The target is a bacterial PDZ domain-containing protein: MTRALAVLVLLSVLTGADASQASTRWGWLGVRIRDLSEQEMNEISQKHGLREGFGALIVDVMKETPADAAGLKNGDLVVAFKNRPVVDTRALQRYVASASVGETVTLTVLRHDQGRRPVEVRIGPMPEAVAADRVAAEYGFLLREPEAQPEVGGARAPAGPPAIAVVLPKGRAEAAGLQVGDILVEINGKSVDTLEAVREALLGLSQPNPLSLVVRRDRQRLSFLLQDPQTP

The starting binder is a nanobody, numbered sequentially along its chain: EVQLVESGGGLVQPGGSLTLSCAASGFTLSSAYNAWYRQAPGKKRELVAGVTQDGDTNYMDSVKGRFTISRDNAKNSVYLQMNSLRAEDTAVYYCAAVDLDFPPTWYWGQGTLVTVSS

A model of the two together, with the target as the first chain:
Amino acid sequence: MTRALAVLVLLSVLTGADASQASTRWGWLGVRIRDLSEQEMNEISQKHGLREGFGALIVDVMKETPADAAGLKNGDLVVAFKNRPVVDTRALQRYVASASVGETVTLTVLRHDQGRRPVEVRIGPMPEAVAADRVAAEYGFLLREPEAQPEVGGARAPAGPPAIAVVLPKGRAEAAGLQVGDILVEINGKSVDTLEAVREALLGLSQPNPLSLVVRRDRQRLSFLLQDPQTP
Amino acid sequence: EVQLVESGGGLVQPGGSLTLSCAASGFTLSSAYNAWYRQAPGKKRELVAGVTQDGDTNYMDSVKGRFTISRDNAKNSVYLQMNSLRAEDTAVYYCAAVDLDFPPTWYWGQGTLVTVSS
Repeated sequence: MTRALAVLVLLSVLTGADASQASTRWGWLGVRIRDLSEQEMNEISQKHGLREGFGALIVDVMKETPADAAGLKNGDLVVAFKNRPVVDTRALQRYVASASVGETVTLTVLRHDQGRRPVEVRIGPMPEAVAADRVAAEYGFLLREPEAQPEVGGARAPAGPPAIAVVLPKGRAEAAGLQVGDILVEINGKSVDTLEAVREALLGLSQPNPLSLVVRRDRQRLSFLLQDPQTP
Repeated sequence: EVQLVESGGGLVQPGGSLTLSCAASGFTLSSAYNAWYRQAPGKKRELVAGVTQDGDTNYMDSVKGRFTISRDNAKNSVYLQMNSLRAEDTAVYYCAAVDLDFPPTWYWGQGTLVTVSS
């Protein structure tokens, strides 16, 4: 047990999961959800009672995720998270993201023919790609994936550093002067040349802090400092 | 399965108007970033307009004041109102959406052709 350990360790980590598991800032379940239509709300209310007809509908359960392990199924309507009502998808997204990684929570679901039932789920960490894109959005920008465009003819998406696809209004990126089409080349002094490298750098931020970017715009290298999104 | 289906493209005279529609199934548009992109023959695809979960909008400079993106959450649809159309607006227009809470995937429609000519 000379563990390399001595270094990183251990911290956390002899128990598996893992030490270099960087930022587990947000909880995650591994489901795709959608809101109910008005017609669906009415049908559920008629079938299950007037107190039903709200919630987040699970449309896909990703294999080997907390949701899969807990036995959540496509078609489950999540109506409560712990003791808090889930009125729509945004409520569930907030509750799950804010939950502690490793915490076991009870979801109440409305399942076809079974009425309300409890499902216990151990909250997992948000996958790195999801978490990184969420960090970018908090700083007010979105990256574009290299294109997996119409595959007729077998063309594959080009690889490369992502260009800024969106600068969100009223965000830190807009305030600093970042523009759509800027190509990221450095983050906090480290060169980035792939989408994966950008994501790794965004996840390596120790906490919300000013984010230093260097981009290429019209063959010029430009530097930006995006202020911490938690500061007014 | 997620589907985005565009409609409303066609041939229009310069100065005319069109409304593009994008209906989504298998996915809630209000839980994501939604956008219209366009691609002219021989050109790279470019962002035209986008709308956030909170309803804030972005536009490329050349369409500001002429195009308006909107979303109808009840119909799970996003629209692009295009006014004062010009020849350079001729392109295939694509609806796109990003689900930021499931492994990050951009979903694309098949595209609808807009031709602006006399």

All structures and binding outcomes here come from computed models of the complex, not from measurement.

Q: How does predicted binding shift, if at all, when the starting binder receives T28P/Y33F/P104I?

A: It shifts sharply upward. The starting binder cannot be placed reliably on the target, but this design can. In CDR1, P28 rests on target R34, and F33 covers target V166, L168 and P169. In CDR3, I104 meets target L142. Losing a hydroxyl at 33 and gaining a branched hydrocarbon at 104 plausibly suit this nonpolar patch, though no single substitution can be credited. This design becomes the current lead.

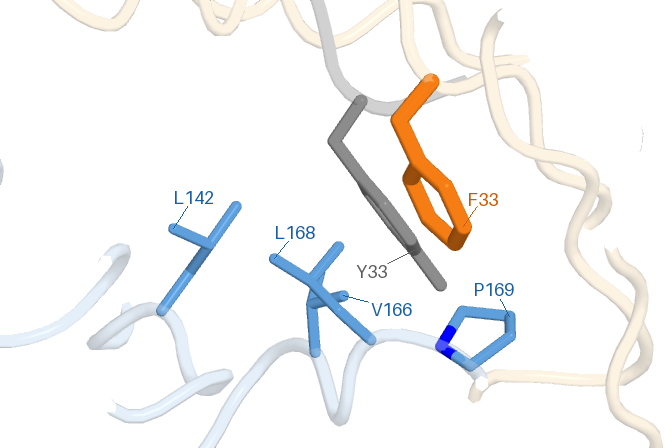
Y33F beside target L142, V166, L168 and P169, with the old side chain gray, the new one orange and target residues blue. In every panel, a dashed line is a polar contact in that particular model; the text goes by what most predictions agree on, which may be fewer bonds.

Q: Is the T52I/T57L/N58W/F102M design predicted to bind more poorly than the current lead?

A: Yes, far more poorly, and its placement becomes uncertain. In the current lead, N58 hydrogen-bonds to the backbone of target V167, T52 and T57 border target P169, and F102 lies against target V130 and R134. A bulky tryptophan probably cannot reproduce the small amide's bond.

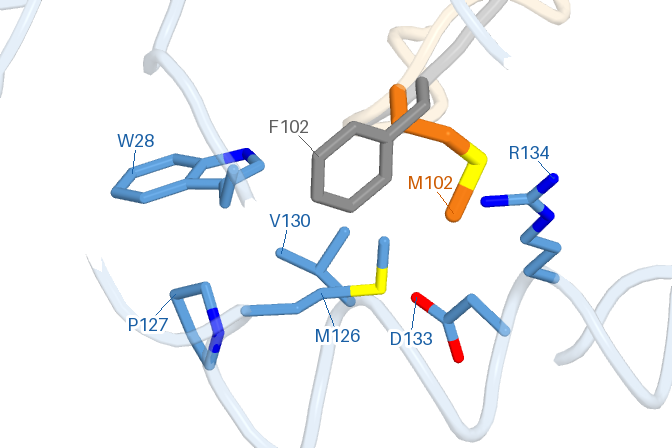
F102M with target W28, M126, V130 and R134.

Q: Would S31R/D56G/I104W likely compromise the binder's hold on the target?

A: Yes, likely severely, as no dependable complex emerges. D56G removes a salt bridge to target K170, and S31R puts a positive charge near target R34. Tryptophan may also be too large for the place I104 occupies against target L142.

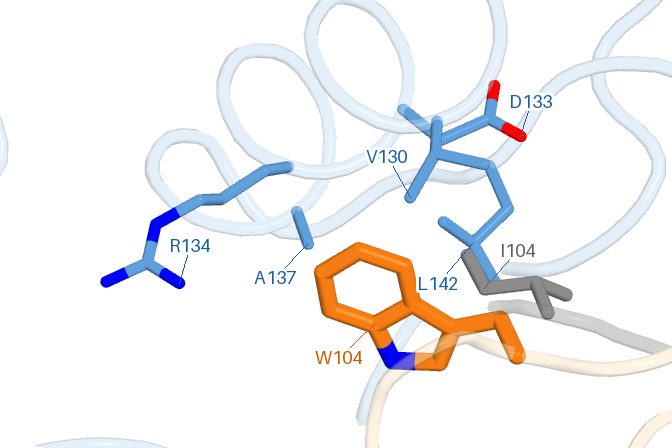
I104W with target D133, R134, A137 and L142.

Q: Is L100F/F102L/T105K predicted to be favourable or unfavourable for binding?

A: Strongly unfavourable. Binder F100 adds contact with target A137, and L102 with target M126, so touching more residues is not enough. Binder T105 hydrogen-bonds to target R32, whereas K105 only lies against it. Trading that bond for neighbouring positive charges may contribute to the loss.

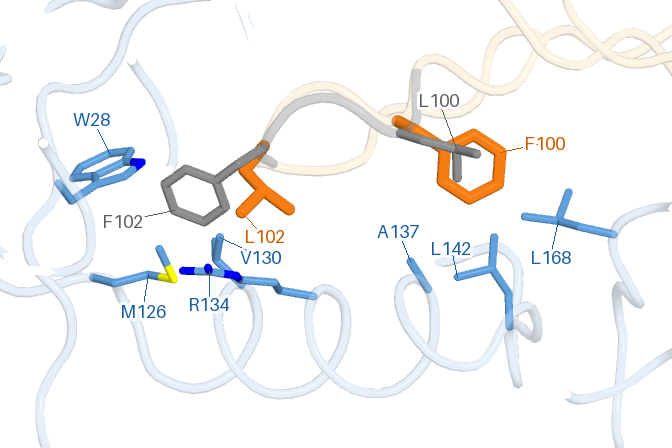
F102L and L100F with target M126, V130, R134, A137, L142 and L168.

Q: Does S31G/V98Y/D99G disrupt the modelled association with the target?

A: Yes, badly, leaving no trustworthy binding position. Binder S31, V98 and D99 only graze target R34, L142 and R32, respectively, so lost contacts explain little. The glycines may loosen the loops, or tyrosine may crowd the base of CDR3.

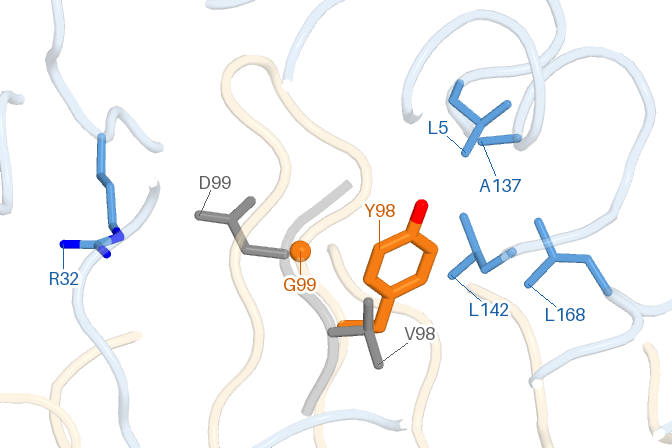
V98Y and D99G with target R32, A137, L142 and L168.

Q: Which way, if any, does D56Q/F102I/P103M/W106F move predicted binding?

A: Steeply downward. Binder Q56 stays against target P169 and K170 but lacks the charge for a salt bridge. I102 gives up the ring's packing against target V130 and R134, making a backbone hydrogen bond to R134 instead. New contacts from M103 to target W28 and R32, and from F106 to target E145 and P146, apparently do not compensate.

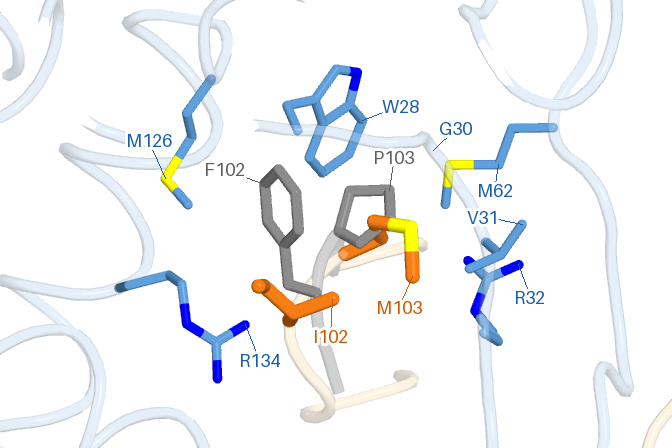
F102I and P103M with target W28, R32, M62 and R134.

Q: Should P28A/L29V/F102Y be expected to give a poorer binder than the current lead?

A: Yes, a poorer one. Binder A28 loses proline's contact with target R34, while position 29 has no lasting contact either way. Y102 sits against target W28 and M62 instead of V130 and R134, perhaps to accommodate its hydroxyl. The binder also shifts, separating its L47 from target V180 and its I104 from target L142.

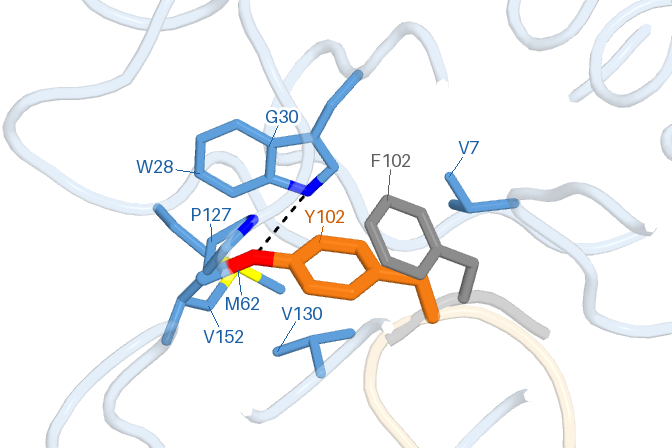
F102Y with target W28, M62, P127 and V130.

Q: Is L100W/F102V/Y107F likely to weaken the binder's grip?

A: Yes, the predicted grip is far weaker, with no settled arrangement of the pair. Tryptophan may overfill the site of binder L100 against target L142 and L168, while valine may be too short to replace F102 against target V130 and R134. Binder Y107 has only a glancing contact with target R32 to lose.

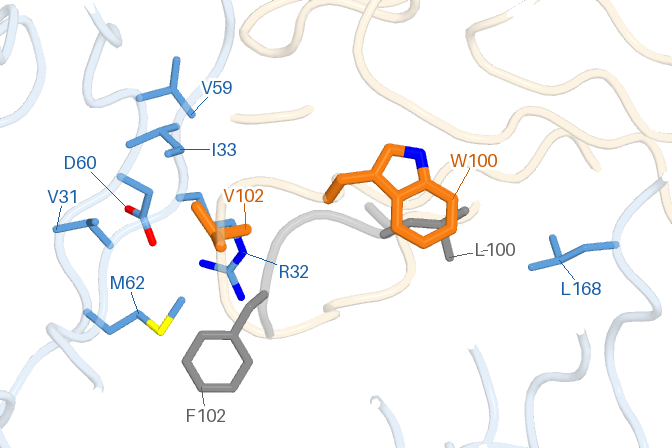
F102V and L100W, laid onto the earlier design's pose, with target R32, I33, M62 and L168.

Q: State whether the predictions favour or disfavour D56S/I104E/T105V.

A: They strongly disfavour it. Binder E104 gains a salt bridge to target R134 but leaves target L142. S56 loses the bridge to target K170, and V105 lacks the hydroxyl for bonding to target R32. As the binder shifts, its framework residues Y37 and L47 lose their links to target A165 and V180. The new charge pair seems unable to offset these losses.

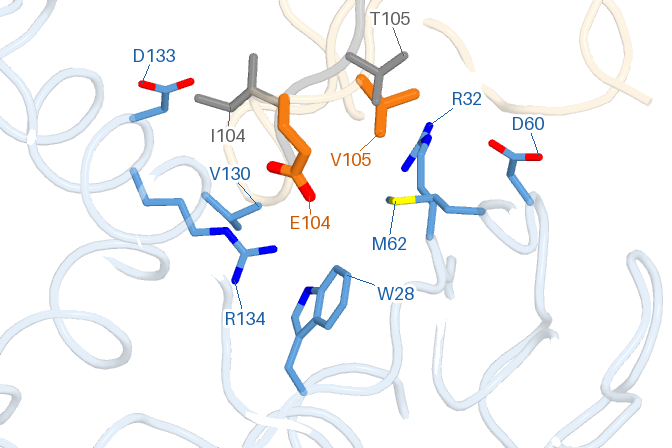
I104E and T105V with target R32, M62, V130 and R134.

Q: Is N58E/L100D/I104T expected to disrupt association?

A: Yes, greatly, and the model finds no convincing fit. Binder L100 and I104 both cover target L142 in the current lead, and charged or polar replacements are probably costly to bury there. Glutamate at 58 also cannot donate a hydrogen bond to the backbone of target V167.

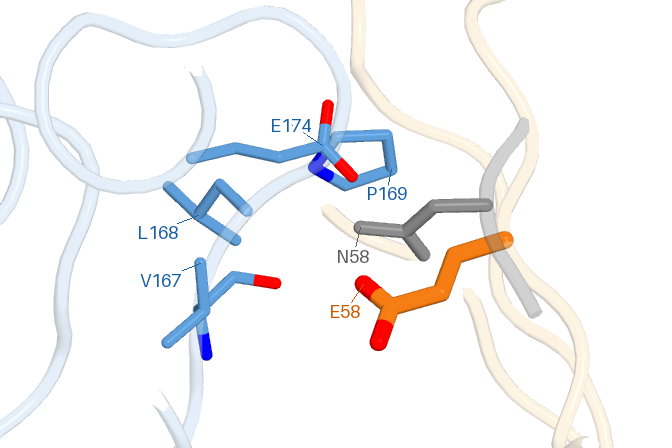
N58E with target V167, L168, P169 and E174.

Q: What shift in computed binding, if any, follows L29V/T52N/Q53P/D54E?

A: An upward one. In CDR2, N52 keeps threonine's contact with target P169 and adds a hydrogen bond to its backbone. Binder positions 29, 53 and 54 make no persistent contact before or after. The new bond is a plausible cause, although the other substitutions could shape the loops. All four carry forward into the current lead.

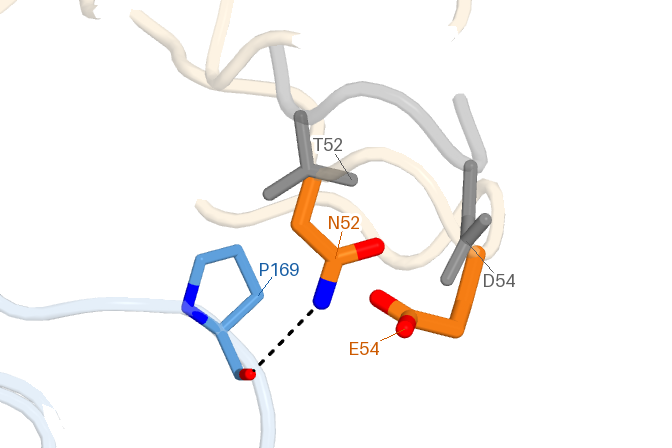
T52N and D54E with target P169.

Q: Is the V98I/D101G/W106R design a poorer predicted binder than the current lead?

A: No, a better one. Where binder W106 rests on target A165 and V166, R106 forms salt bridges with target D133 and E145, hydrogen-bonds to the backbone of target L143 and lies along L142. Its long stem and charged tip seem suited to this mixed surface. Binder I98 now reaches target V166, and F102 gains target W28 and M126 while leaving A137. G101 gives up aspartate's hydrogen bond to target Q93. The effects cannot be separated, and all three substitutions join the current lead.

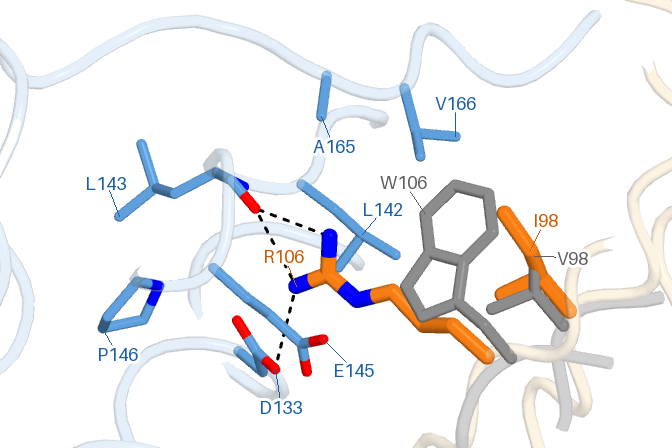
W106R and V98I with target D133, L142, L143, E145 and V166.

Q: Would A32L/F102Y/P103F be expected to loosen the binder's hold?

A: Yes, it would probably loosen. The binder shifts, and its Y102 leaves target W28 and V130, despite making backbone hydrogen bonds to target Q93 and R134. F103 loses proline's contact with target M62, and binder position 32 still has no regular partner. The original phenylalanine and rigid proline may fit this surface more closely.

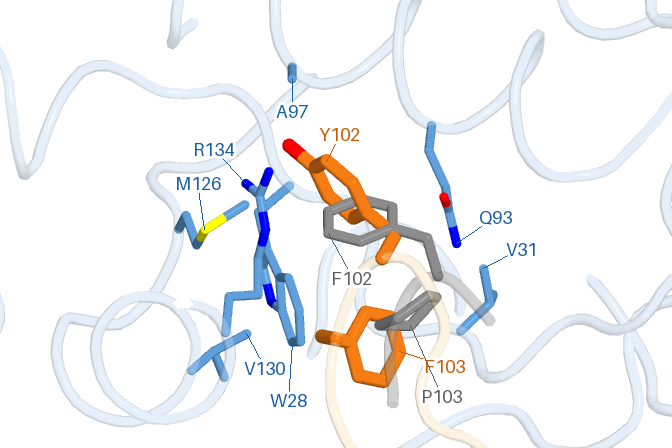
F102Y and P103F, with the old binder laid onto the new pose, beside target W28, Q93, V130 and R134.

Q: Is F33L/T57F/I104Y favourable or unfavourable for modelled binding?

A: Very unfavourable. Binder L33 keeps target P169 but loses V166 and L168, suggesting that the broad ring matters. F57 finds no stable partner, and Y104 keeps target L142 while exchanging D133 for A137. Binder Y37 and N58 also lose their hydrogen bonds to the target backbone, and L47 parts from target V180.

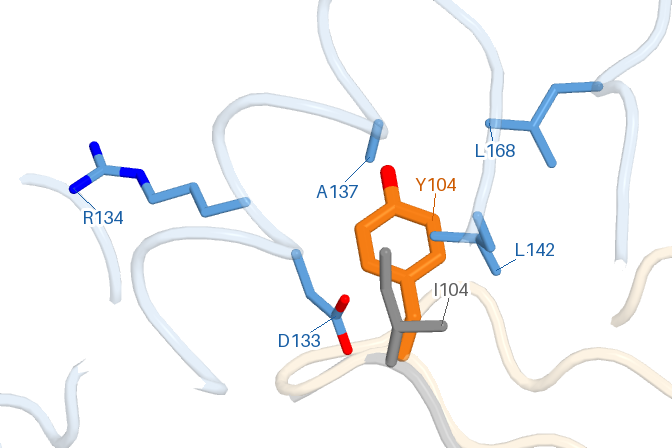
I104Y with target D133, A137, L142 and L168.

Q: Does D56V/D99Y/F102S/R106H interfere with the predicted association?

A: Yes, severely. Binder S102 makes only a backbone hydrogen bond to target W28 in place of the ring's extensive packing. H106 merely brushes target L142 and E145, without arginine's salt bridges, as expected of a shorter, mostly neutral side chain. Added contacts from V56 to target P169 and from Y99 to target R34 appear to be poor compensation.

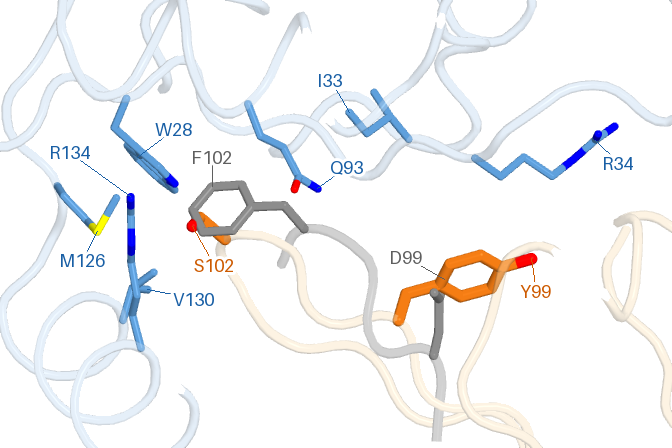
F102S and D99Y with target W28, R34, M126, V130 and R134.

Q: How is binding expected to change, if at all, with F33I/D56W/T57V?

A: It falls sharply. Binder I33 only skims target V166, L168 and P169, again suggesting that an aliphatic side chain cannot replace the ring. W56 leaves target K170 and scarcely reaches E174. Binder V57 has no consistent contact, and neighbouring N58 loses its bond to the backbone of target V167.

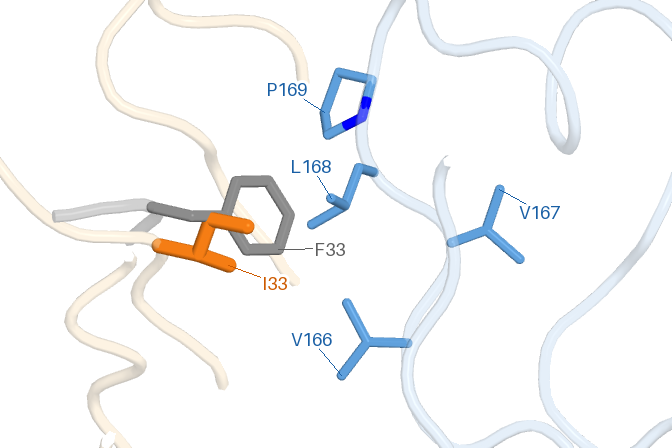
F33I with target V166, V167, L168 and P169.

The best design overall carries T28P/L29V/Y33F/T52N/Q53P/D54E/V98I/D101G/P104I/W106R. It has a confidently modelled interface and is predicted to bind far better than the starting nanobody.

Its sequence is: EVQLVESGGGLVQPGGSLTLSCAASGFPVSSAFNAWYRQAPGKKRELVAGVNPEGDTNYMDSVKGRFTISRDNAKNSVYLQMNSLRAEDTAVYYCAAIDLGFPITRYWGQGTLVTVSS

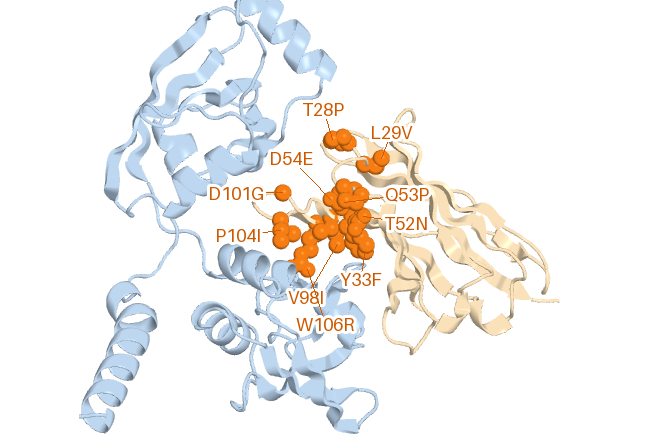
The whole final complex, with the target pale blue, the binder pale orange and side chains that differ from the start as orange spheres.

The predictions favour a binder that covers the target's nonpolar L142, V166, L168 and P169 with phenylalanine at 33 and medium-sized aliphatic side chains at 98, 100 and 104. They also favour binder F102 and P103 against the surface around target W28, M62, V130 and R134, and arginine at 106 to pair with target D133 and E145. Around these, binder Y37 and N58 bond to the target backbone, L47 meets target V180, N52 and D56 sit against target P169 and K170, and T105 lies beside target R32.

Designs fare worse in the predictions when they replace F102 or D56, put an aliphatic residue at 33, or put aromatic or polar residues at 100 or 104. The same holds for replacing N58, P103 or T105. Because every design combines substitutions, these are inferred preferences: keep the nonpolar side chains closely fitted, preserve the backbone hydrogen bonds, and add charge where it finds a partner without displacing that packing.